# Tuning a minibinder against an ArsR-type protein

The target is an ArsR-type helix-turn-helix domain-containing protein from Actinomycetes.

Target sequence: MTTTTAPNAPSASAPSATTTTACCGITTPGGLTREQAETNATLLKAVADPVRLRLLSIIRDSEGGEACVCDLTPAVGLAQPTVSHHLKVLTEAGLIEREKRGTWAWFRVVPSRLEDVRSIFA

The site spans a helical surface, including target Val69, Gln80, Pro81, Ser84, Leu87 and Lys88, and neighboring strands carrying Arg98, Lys100, Trp104 and Phe107. An 87-residue minibinder meets it through the binder's fourth helix.

Starting binder sequence: DERMEELMDEPEEDFEEELKNNPKLRRYFLKLREIMKRVKGEPAKVIIKEIEDLFKEAMKELGGELGPVIYNMKFSAWEIFWELVDQ

Backbone model:
């Protein structure tokens, strides 16, 4: 299925990003590097939890991709220490960033890390 | 302990002013600091219960005007708690 449909485009189009094998443009050194694989595994472990998936979706879907802790805790309906722990796990994985604004903690998604999660299986 | 003080120094001066202007709130903050000193030396569930009871009492006594301040102080306490437990 992938053979003849491979974009064997000898056309002199340089724009296209990446190709596999054929005559065009991809240099693929055998998949993920060790460092990339370790990073991806950490990201997968961090998202492999129903509460953390809910927290990520809520933050990402909020305006500007960010949300105040005052809105997050009631949205998931869990006790504050539990929510704080999950947010810490996501922050340590680089999936969200914490910023203190006045007395409130704000969290925002890191779009490139979310894309890293999505692309693991692309 | 030091994380609680750091968070107080990072927020705007209005939290420090709230502590200055409300001796009962400041007393709860000081009690919280004493609990945090024991986080690494006692079972987590004991410390969690002490923090919850402290803030329940603070909200009961001061929760009207100071409710939002107390809520934020409690959330910051949980952030510090997990940093200390994970060390």
């Amino acid at each position: 299925m992938t053979t003849t449909t491979a974009p064997n485009a000898p056309s002199a189009s340089a724009p296209s990003a990446t190709t596999t094998t054929a005559c065009c443009g991809i240099t693929t050194p055998g998949g993920l590097t060790r460092e990339q694989a370790e990073t991806n595994a950490t990201l997968l472990k961090a998202v492999a939890d129903p509460v953390r998936l809910r927290l990520l979706s809520i933050i990402r879907d909020s305006e500007g991709g960010e949300a105040c802790v005052c809105d997050l805790t009631p949205a998931v309906g869990l006790a504050q220490p539990t929510v704080s722990h999950h947010l810490k796990v996501l922050t340590e994985a680089g999936l969200i960033e914490r910023e203190k604004r006045g007395t409130w903690a704000w969290f925002r998604v890191v779009p490139s890390r979310l894309e890293d999660v999505r692309s693991i299986f692309a | 302990d030091e994380r609680m003080e750091e968070l107080m120094d990072e927020p705007e001066e209005d939290f420090e002013e709230e502590l200055k202007n409300n001796p009962k709130l400041r007393r709860y903050f000081l009690k919280l600091r004493e609990i945090m000193k024991r986080v690494k030396g006692e079972p987590a569930k004991v410390i969690i219960k002490e923090i919850e009871d402290l803030f329940k009492e603070a909200m009961k006594e001061l929760g009207g005007e100071l409710g939002p301040v107390i809520y934020n102080m409690k959330f910051s306490a949980w952030e510090i708690f997990w940093e200390l437990v994970d060390q």

All structures and effects here come from prediction, not measurement, and real binding may differ. Every mutation is in the binder. Each variant is built from and compared with the current lead, initially the starting design.

## p.Leu7Tyr/p.Trp82Glu

Binder Leu7, in helix 1, has no consistent target contact. Trp82, in helix 4, lies against target Ser84, His85 and Lys88 and hydrogen-bonds to the Pro81 backbone. The predicted binding call for the pair is a loss. The variant cannot be placed reliably on the target. Losing the broad indole ring is a plausible cause, though the mutations are not separated.

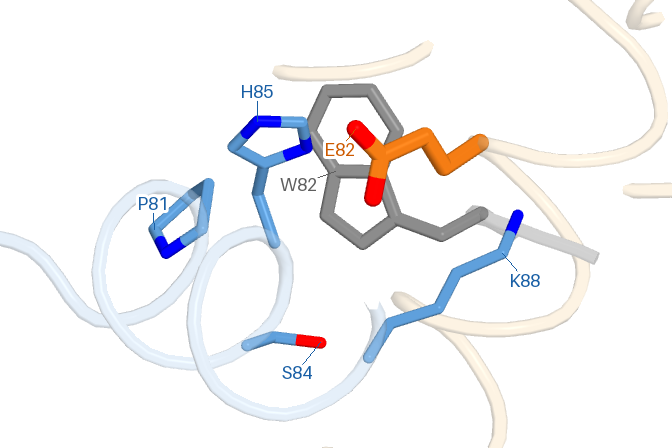
p.Trp82Glu beside target Pro81, Ser84, His85 and Lys88, with the old side chain gray, the new one orange and target residues blue. Only one of the repeated predictions is pictured each time, with dashes for its possible hydrogen bonds; a bond that most other predictions lack is treated as absent in the text.

## p.Trp82Tyr

Tyrosine replaces the same binder tryptophan beside target His85 and Lys88. This is predicted to make the binder bind worse. No dependable pose emerges. Aromatic character alone seems insufficient: tyrosine has a smaller ring and holds its hydrogen-bond donor in a different place.

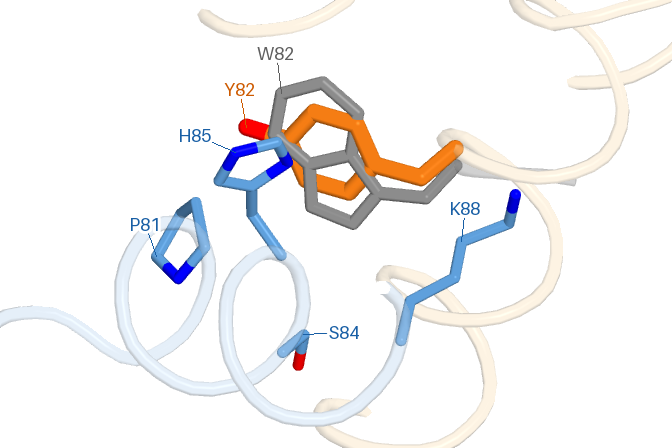
p.Trp82Tyr with target Pro81, Ser84, His85 and Lys88.

## p.Phe75His

Binder Phe75, in helix 4, nestles among target Val69, Ser84, Leu87 and Ala105. The histidine variant is expected to lose affinity. Its placement is uncertain, perhaps because a smaller, polar ring suits this largely hydrophobic patch poorly.

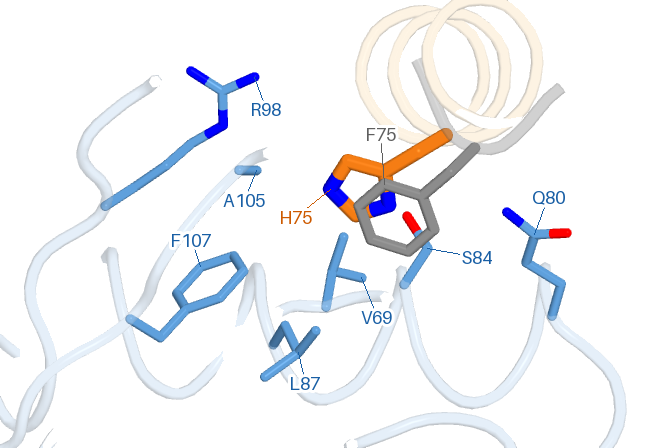
p.Phe75His among target Val69, Ser84, Leu87, Ala105 and Phe107.

## p.Pro68Ala/p.Tyr71Val

In binder helix 4, Pro68 grazes target Trp104, while Tyr71 rests against Cys70, Gln80 and Trp104. The computed call is a loss in binding, with no trustworthy pose. Valine probably cannot span the surface that tyrosine covers, but the proline mutation may also contribute.

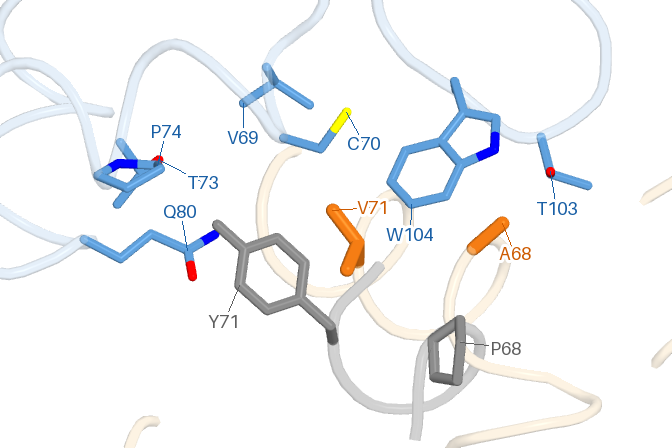
p.Pro68Ala/p.Tyr71Val near target Cys70, Gln80 and Trp104.

## p.Pro68Val/p.Phe75Asn

This pair replaces binder Pro68, at the edge of target Trp104, and Phe75, against Val69 and Leu87. Together they are modelled to weaken binding. The docking is unreliable. A small amide may fill the hydrophobic patch badly, although this variant cannot assign blame.

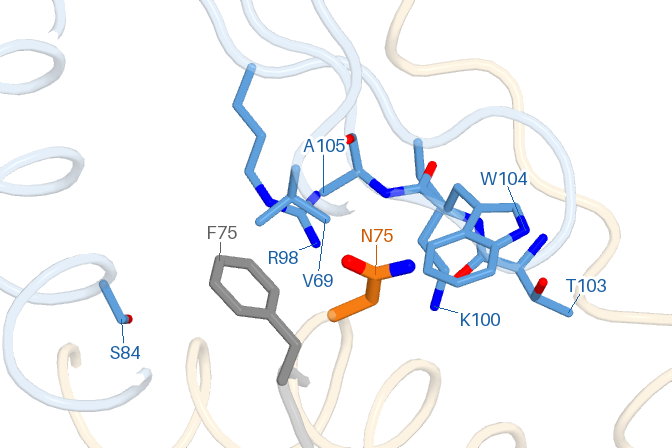
p.Phe75Asn, overlaid on the earlier design's pose, with target Val69, Ser84 and Ala105.

## p.Phe75Ala

Alanine trims binder Phe75 to a methyl group, removing the ring beside target Val69 and Leu87. The variant is predicted to lose affinity and has no well-supported pose. Alanine is nonpolar, so the position appears to need bulk as well as hydrophobicity.

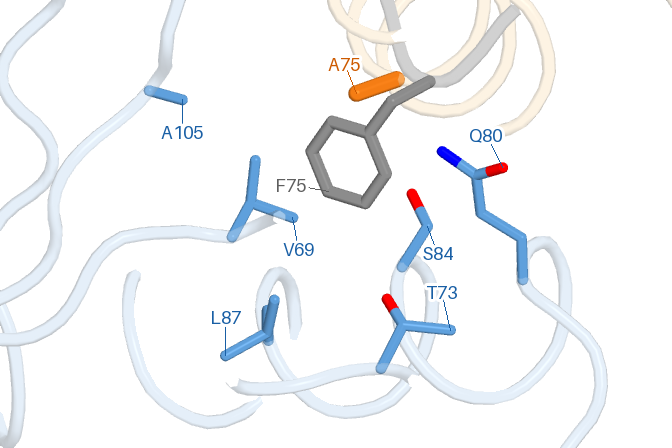
p.Phe75Ala with target Val69, Ser84, Leu87 and Ala105.

## p.Asn72Tyr

Binder Asn72, in helix 4, touches target Thr103 and Trp104 and hydrogen-bonds to the Thr103 backbone. The predicted call for tyrosine is a loss. The binder's position becomes uncertain. A compact amide can reach a nearby backbone in a way that a long, rigid ring probably cannot.

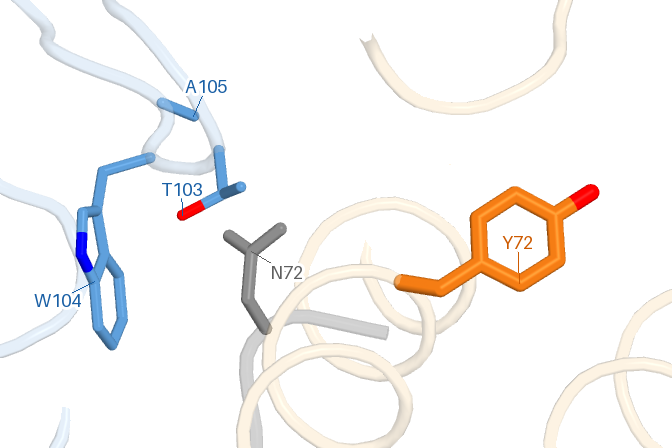
p.Asn72Tyr, overlaid on the earlier design's pose, beside target Thr103, Trp104 and Ala105.

## p.Tyr71Phe

This mutation removes only the hydroxyl from the binder ring that meets target Cys70, Gln80 and Trp104. It is predicted to improve binding, and the variant becomes the current lead. Phe71 keeps those neighbors and adds Thr73 and a backbone hydrogen bond with Gln80. The ring may settle more closely without a polar tip to accommodate.

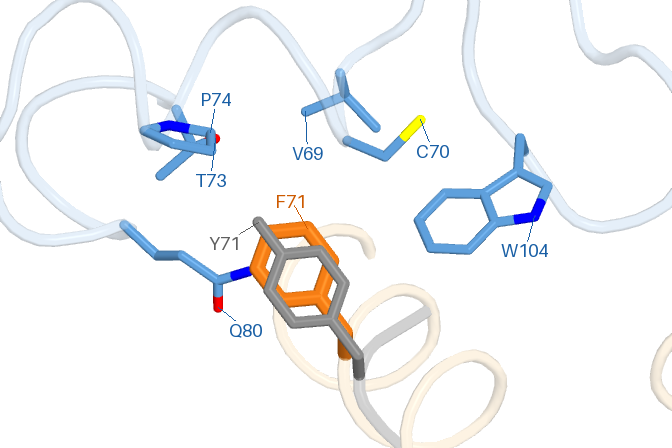
p.Tyr71Phe with target Cys70, Thr73, Gln80 and Trp104.

## p.Phe75Asn

In the current lead, binder Phe75 touches target Phe107 as well as Val69, Ser84, Leu87 and Ala105. The asparagine variant is expected to lose affinity, and it docks unreliably. Tested alone this time, the mutation supports the inference that this patch wants a large nonpolar side chain.

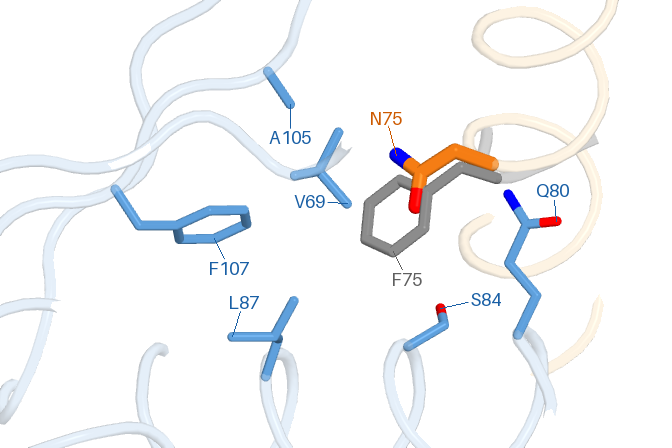
p.Phe75Asn among target Val69, Leu87, Ala105 and Phe107.

## p.Phe71His/p.Phe75Met

Two binder rings change together: Phe71, beside target Gln80 and Trp104, and Phe75, beside Val69 and Leu87. The computed call is a large loss in binding. No credible pose remains. Histidine adds polarity and methionine gives up a flat, rigid face, and either could be responsible.

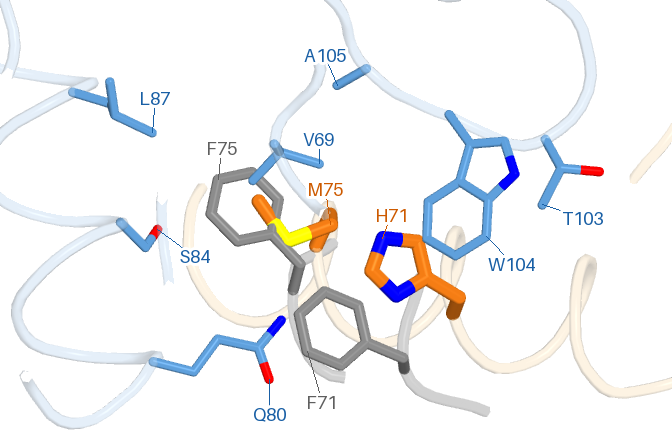
p.Phe71His/p.Phe75Met near target Val69, Gln80, Leu87 and Trp104.

## p.Glu79Asp

Binder Glu79, in helix 4, lies against target Arg98 in a salt bridge and shares a backbone hydrogen bond with Ser84. Aspartate is predicted to make binding far worse. The complex has no reliable arrangement. The charge is unchanged, so the side chain's shorter reach, or its weaker preference for helices, may be the problem.

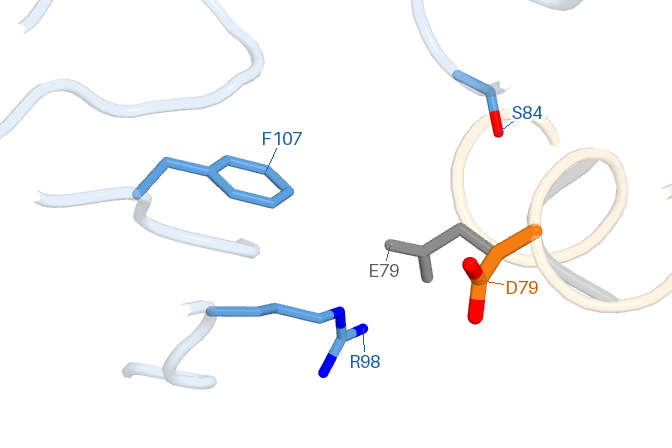
p.Glu79Asp, overlaid on the earlier design's pose, with target Ser84, Arg98 and Phe107.

## p.Lys74Gln

Binder Lys74, in helix 4, leans against target Gln80. The glutamine variant is expected to gain substantial affinity and becomes the current lead. Gln74 keeps that contact, and binder Phe75 gains a backbone hydrogen bond with Gln80. These modest changes hardly explain so large an effect, though shedding a positive charge may help at a site bearing several basic residues.

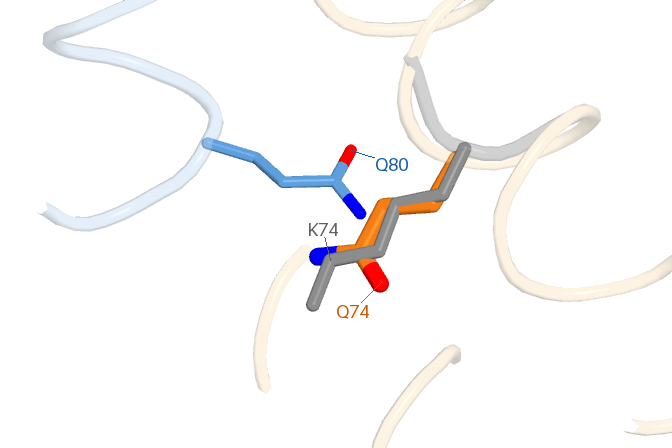
p.Lys74Gln beside target Gln80.

## p.Trp78Phe

Binder Trp78, in helix 4, covers target Gln80 and Pro81. The predicted binding call for phenylalanine is a large loss. The binder shifts, and Phe78 meets target Leu44 and Phe121 instead. Binder Glu12 parts from target Lys100, Phe71 leaves Cys70, and Glu79 loses its hydrogen bond with Ser84. In this sequence, the smaller ring may be insufficient to hold the original pose.

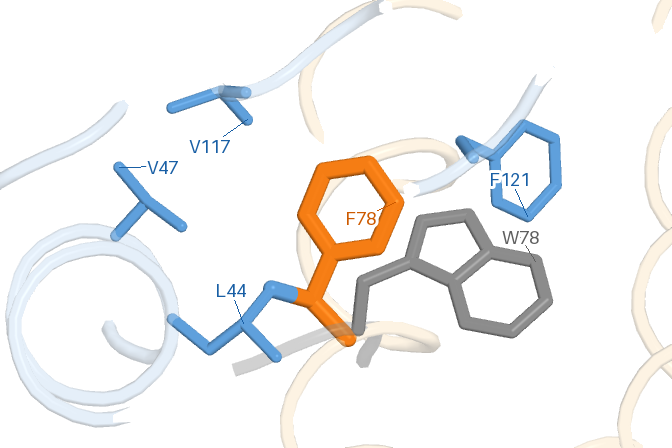
p.Trp78Phe with target Leu44, Val47, Val117 and Phe121, the old binder overlaid on the variant's pose.

## p.Pro11Val

Binder Pro11, in helix 1, has no persistent target contact. Valine is modelled to strengthen binding, and this variant becomes the current lead. Val11 makes no steady contact either, but binder Asp14 replaces Glu12 as the salt-bridge partner of target Lys100. Binder Phe15 now meets target Thr103, and Asn72 gains another hydrogen bond to it. Removing proline's backbone constraint may let helix 1 rearrange.

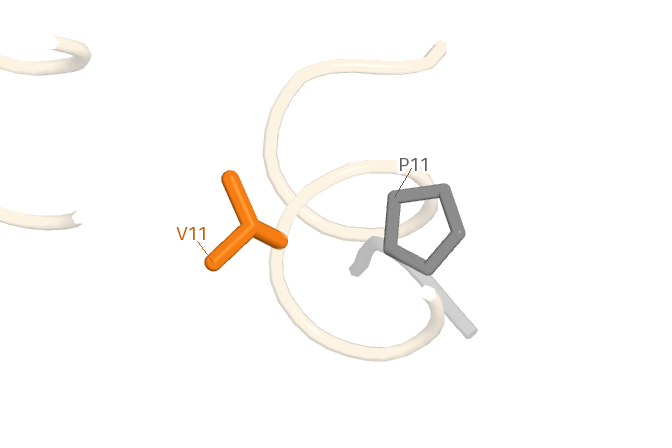
p.Pro11Val, with no target residue near enough to draw.

## p.Trp82Asn

Asparagine replaces the binder indole that spans target Ser84, His85 and Lys88 and bonds to the Pro81 backbone. The variant is predicted to lose much of its affinity. Asn82 retains none of those interactions and makes only a hydrogen bond to Ser84, which apparently cannot compensate.

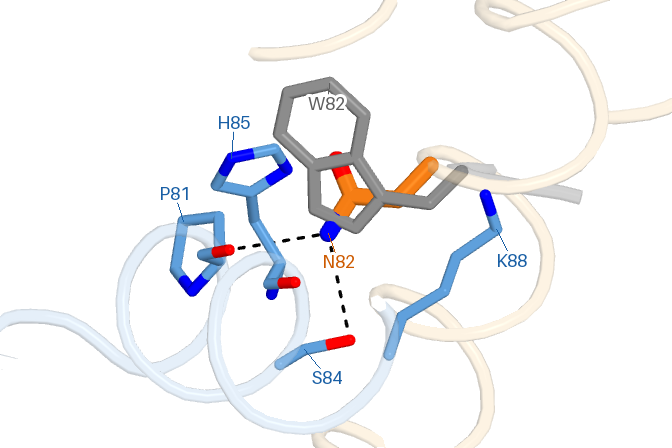
p.Trp82Asn with target Pro81, Ser84, His85 and Lys88.

## p.Glu79Lys

This mutation reverses the charge of binder Glu79, the salt-bridge partner of target Arg98. The computed call is a loss in binding. Lys79 still touches Arg98 and keeps the backbone hydrogen bond with Ser84, but like charges now sit together. Its length may preserve the fit while repulsion weakens the interaction.

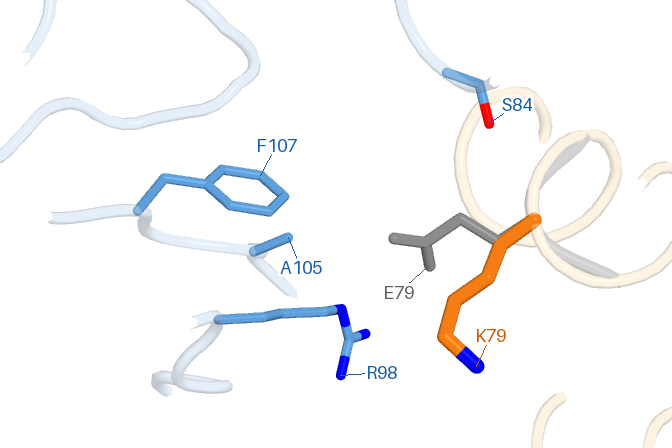
p.Glu79Lys with target Ser84, Arg98, Ala105 and Phe107.

## p.Glu2Ser/p.Trp78Phe

Binder Glu2, in helix 1, has no lasting target contact, while Trp78 rests on target Gln80 and Pro81. The pair is predicted to improve binding and is carried forward. Ser2 makes no steady contact, and Phe78 stays on Gln80 and Pro81. Binder Ile48 reaches target Pro81, and Trp82 adds a hydrogen bond to Ser84. Meanwhile, binder Asn72 loses its packing against target Thr103, Phe75 leaves Ala105, and Glu79 loses its bond with Ser84.

The earlier p.Trp78Phe variant had neither Val11 nor Ser2, so context evidently matters. Neither of the present mutations can be credited alone.

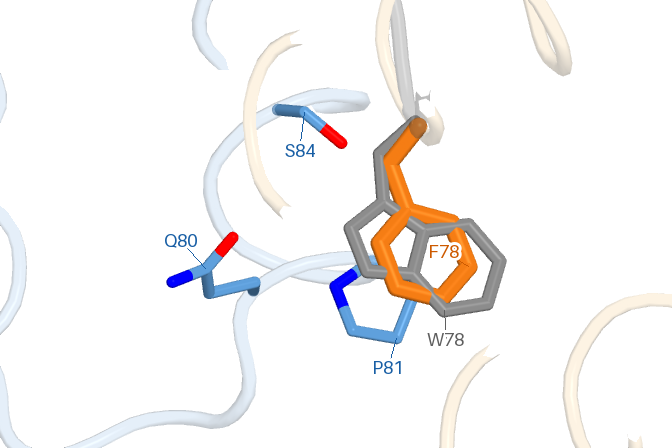
p.Trp78Phe with target Gln80, Pro81 and Ser84.

## The resulting design

The best design overall carries p.Glu2Ser/p.Pro11Val/p.Tyr71Phe/p.Lys74Gln/p.Trp78Phe. It is predicted to bind far better than the starting design, and its interface is modelled with confidence.

Final binder sequence: DSRMEELMDEVEEDFEEELKNNPKLRRYFLKLREIMKRVKGEPAKVIIKEIEDLFKEAMKELGGELGPVIFNMQFSAFEIFWELVDQ

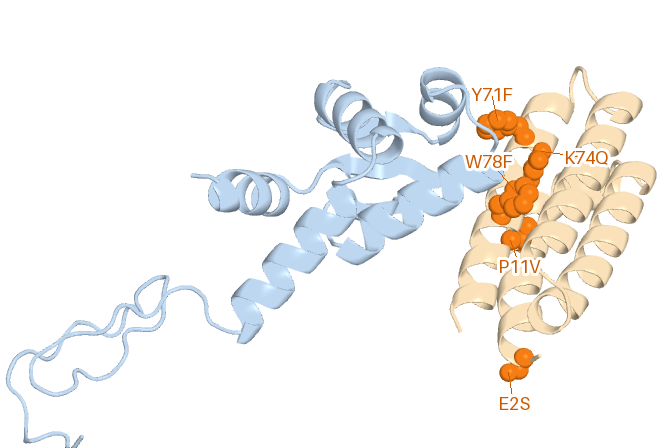
The final complex, with the target pale blue, the binder pale orange and side chains that differ from the start as orange spheres.

## What this target wants from a binder

The predictions favor a row of aromatic side chains along binder helix 4. Phe71 suits target Thr73, Gln80 and Trp104, Phe75 fills the patch at Val69, Leu87 and Phe107, and Trp82 spans Ser84, His85 and Lys88 while bonding to the Pro81 backbone. Position 78 covers target Gln80 and Pro81 with tryptophan or, depending on the remaining sequence, phenylalanine.

Around these rings, the favored polar residues are Asn72 for the target Thr103 backbone, neutral Gln74 beside Gln80, and full-length Glu79 for Arg98. Binder Asp14 and Asp86 also pair with target Lys100 and Lys88, though neither is tested directly. Away from the interface, valine is favored over proline at binder position 11.

The predictions argue against small or polar replacements at binder position 75, any tested substitute for Trp82, tyrosine at 72, and a shorter or positively charged side chain at 79.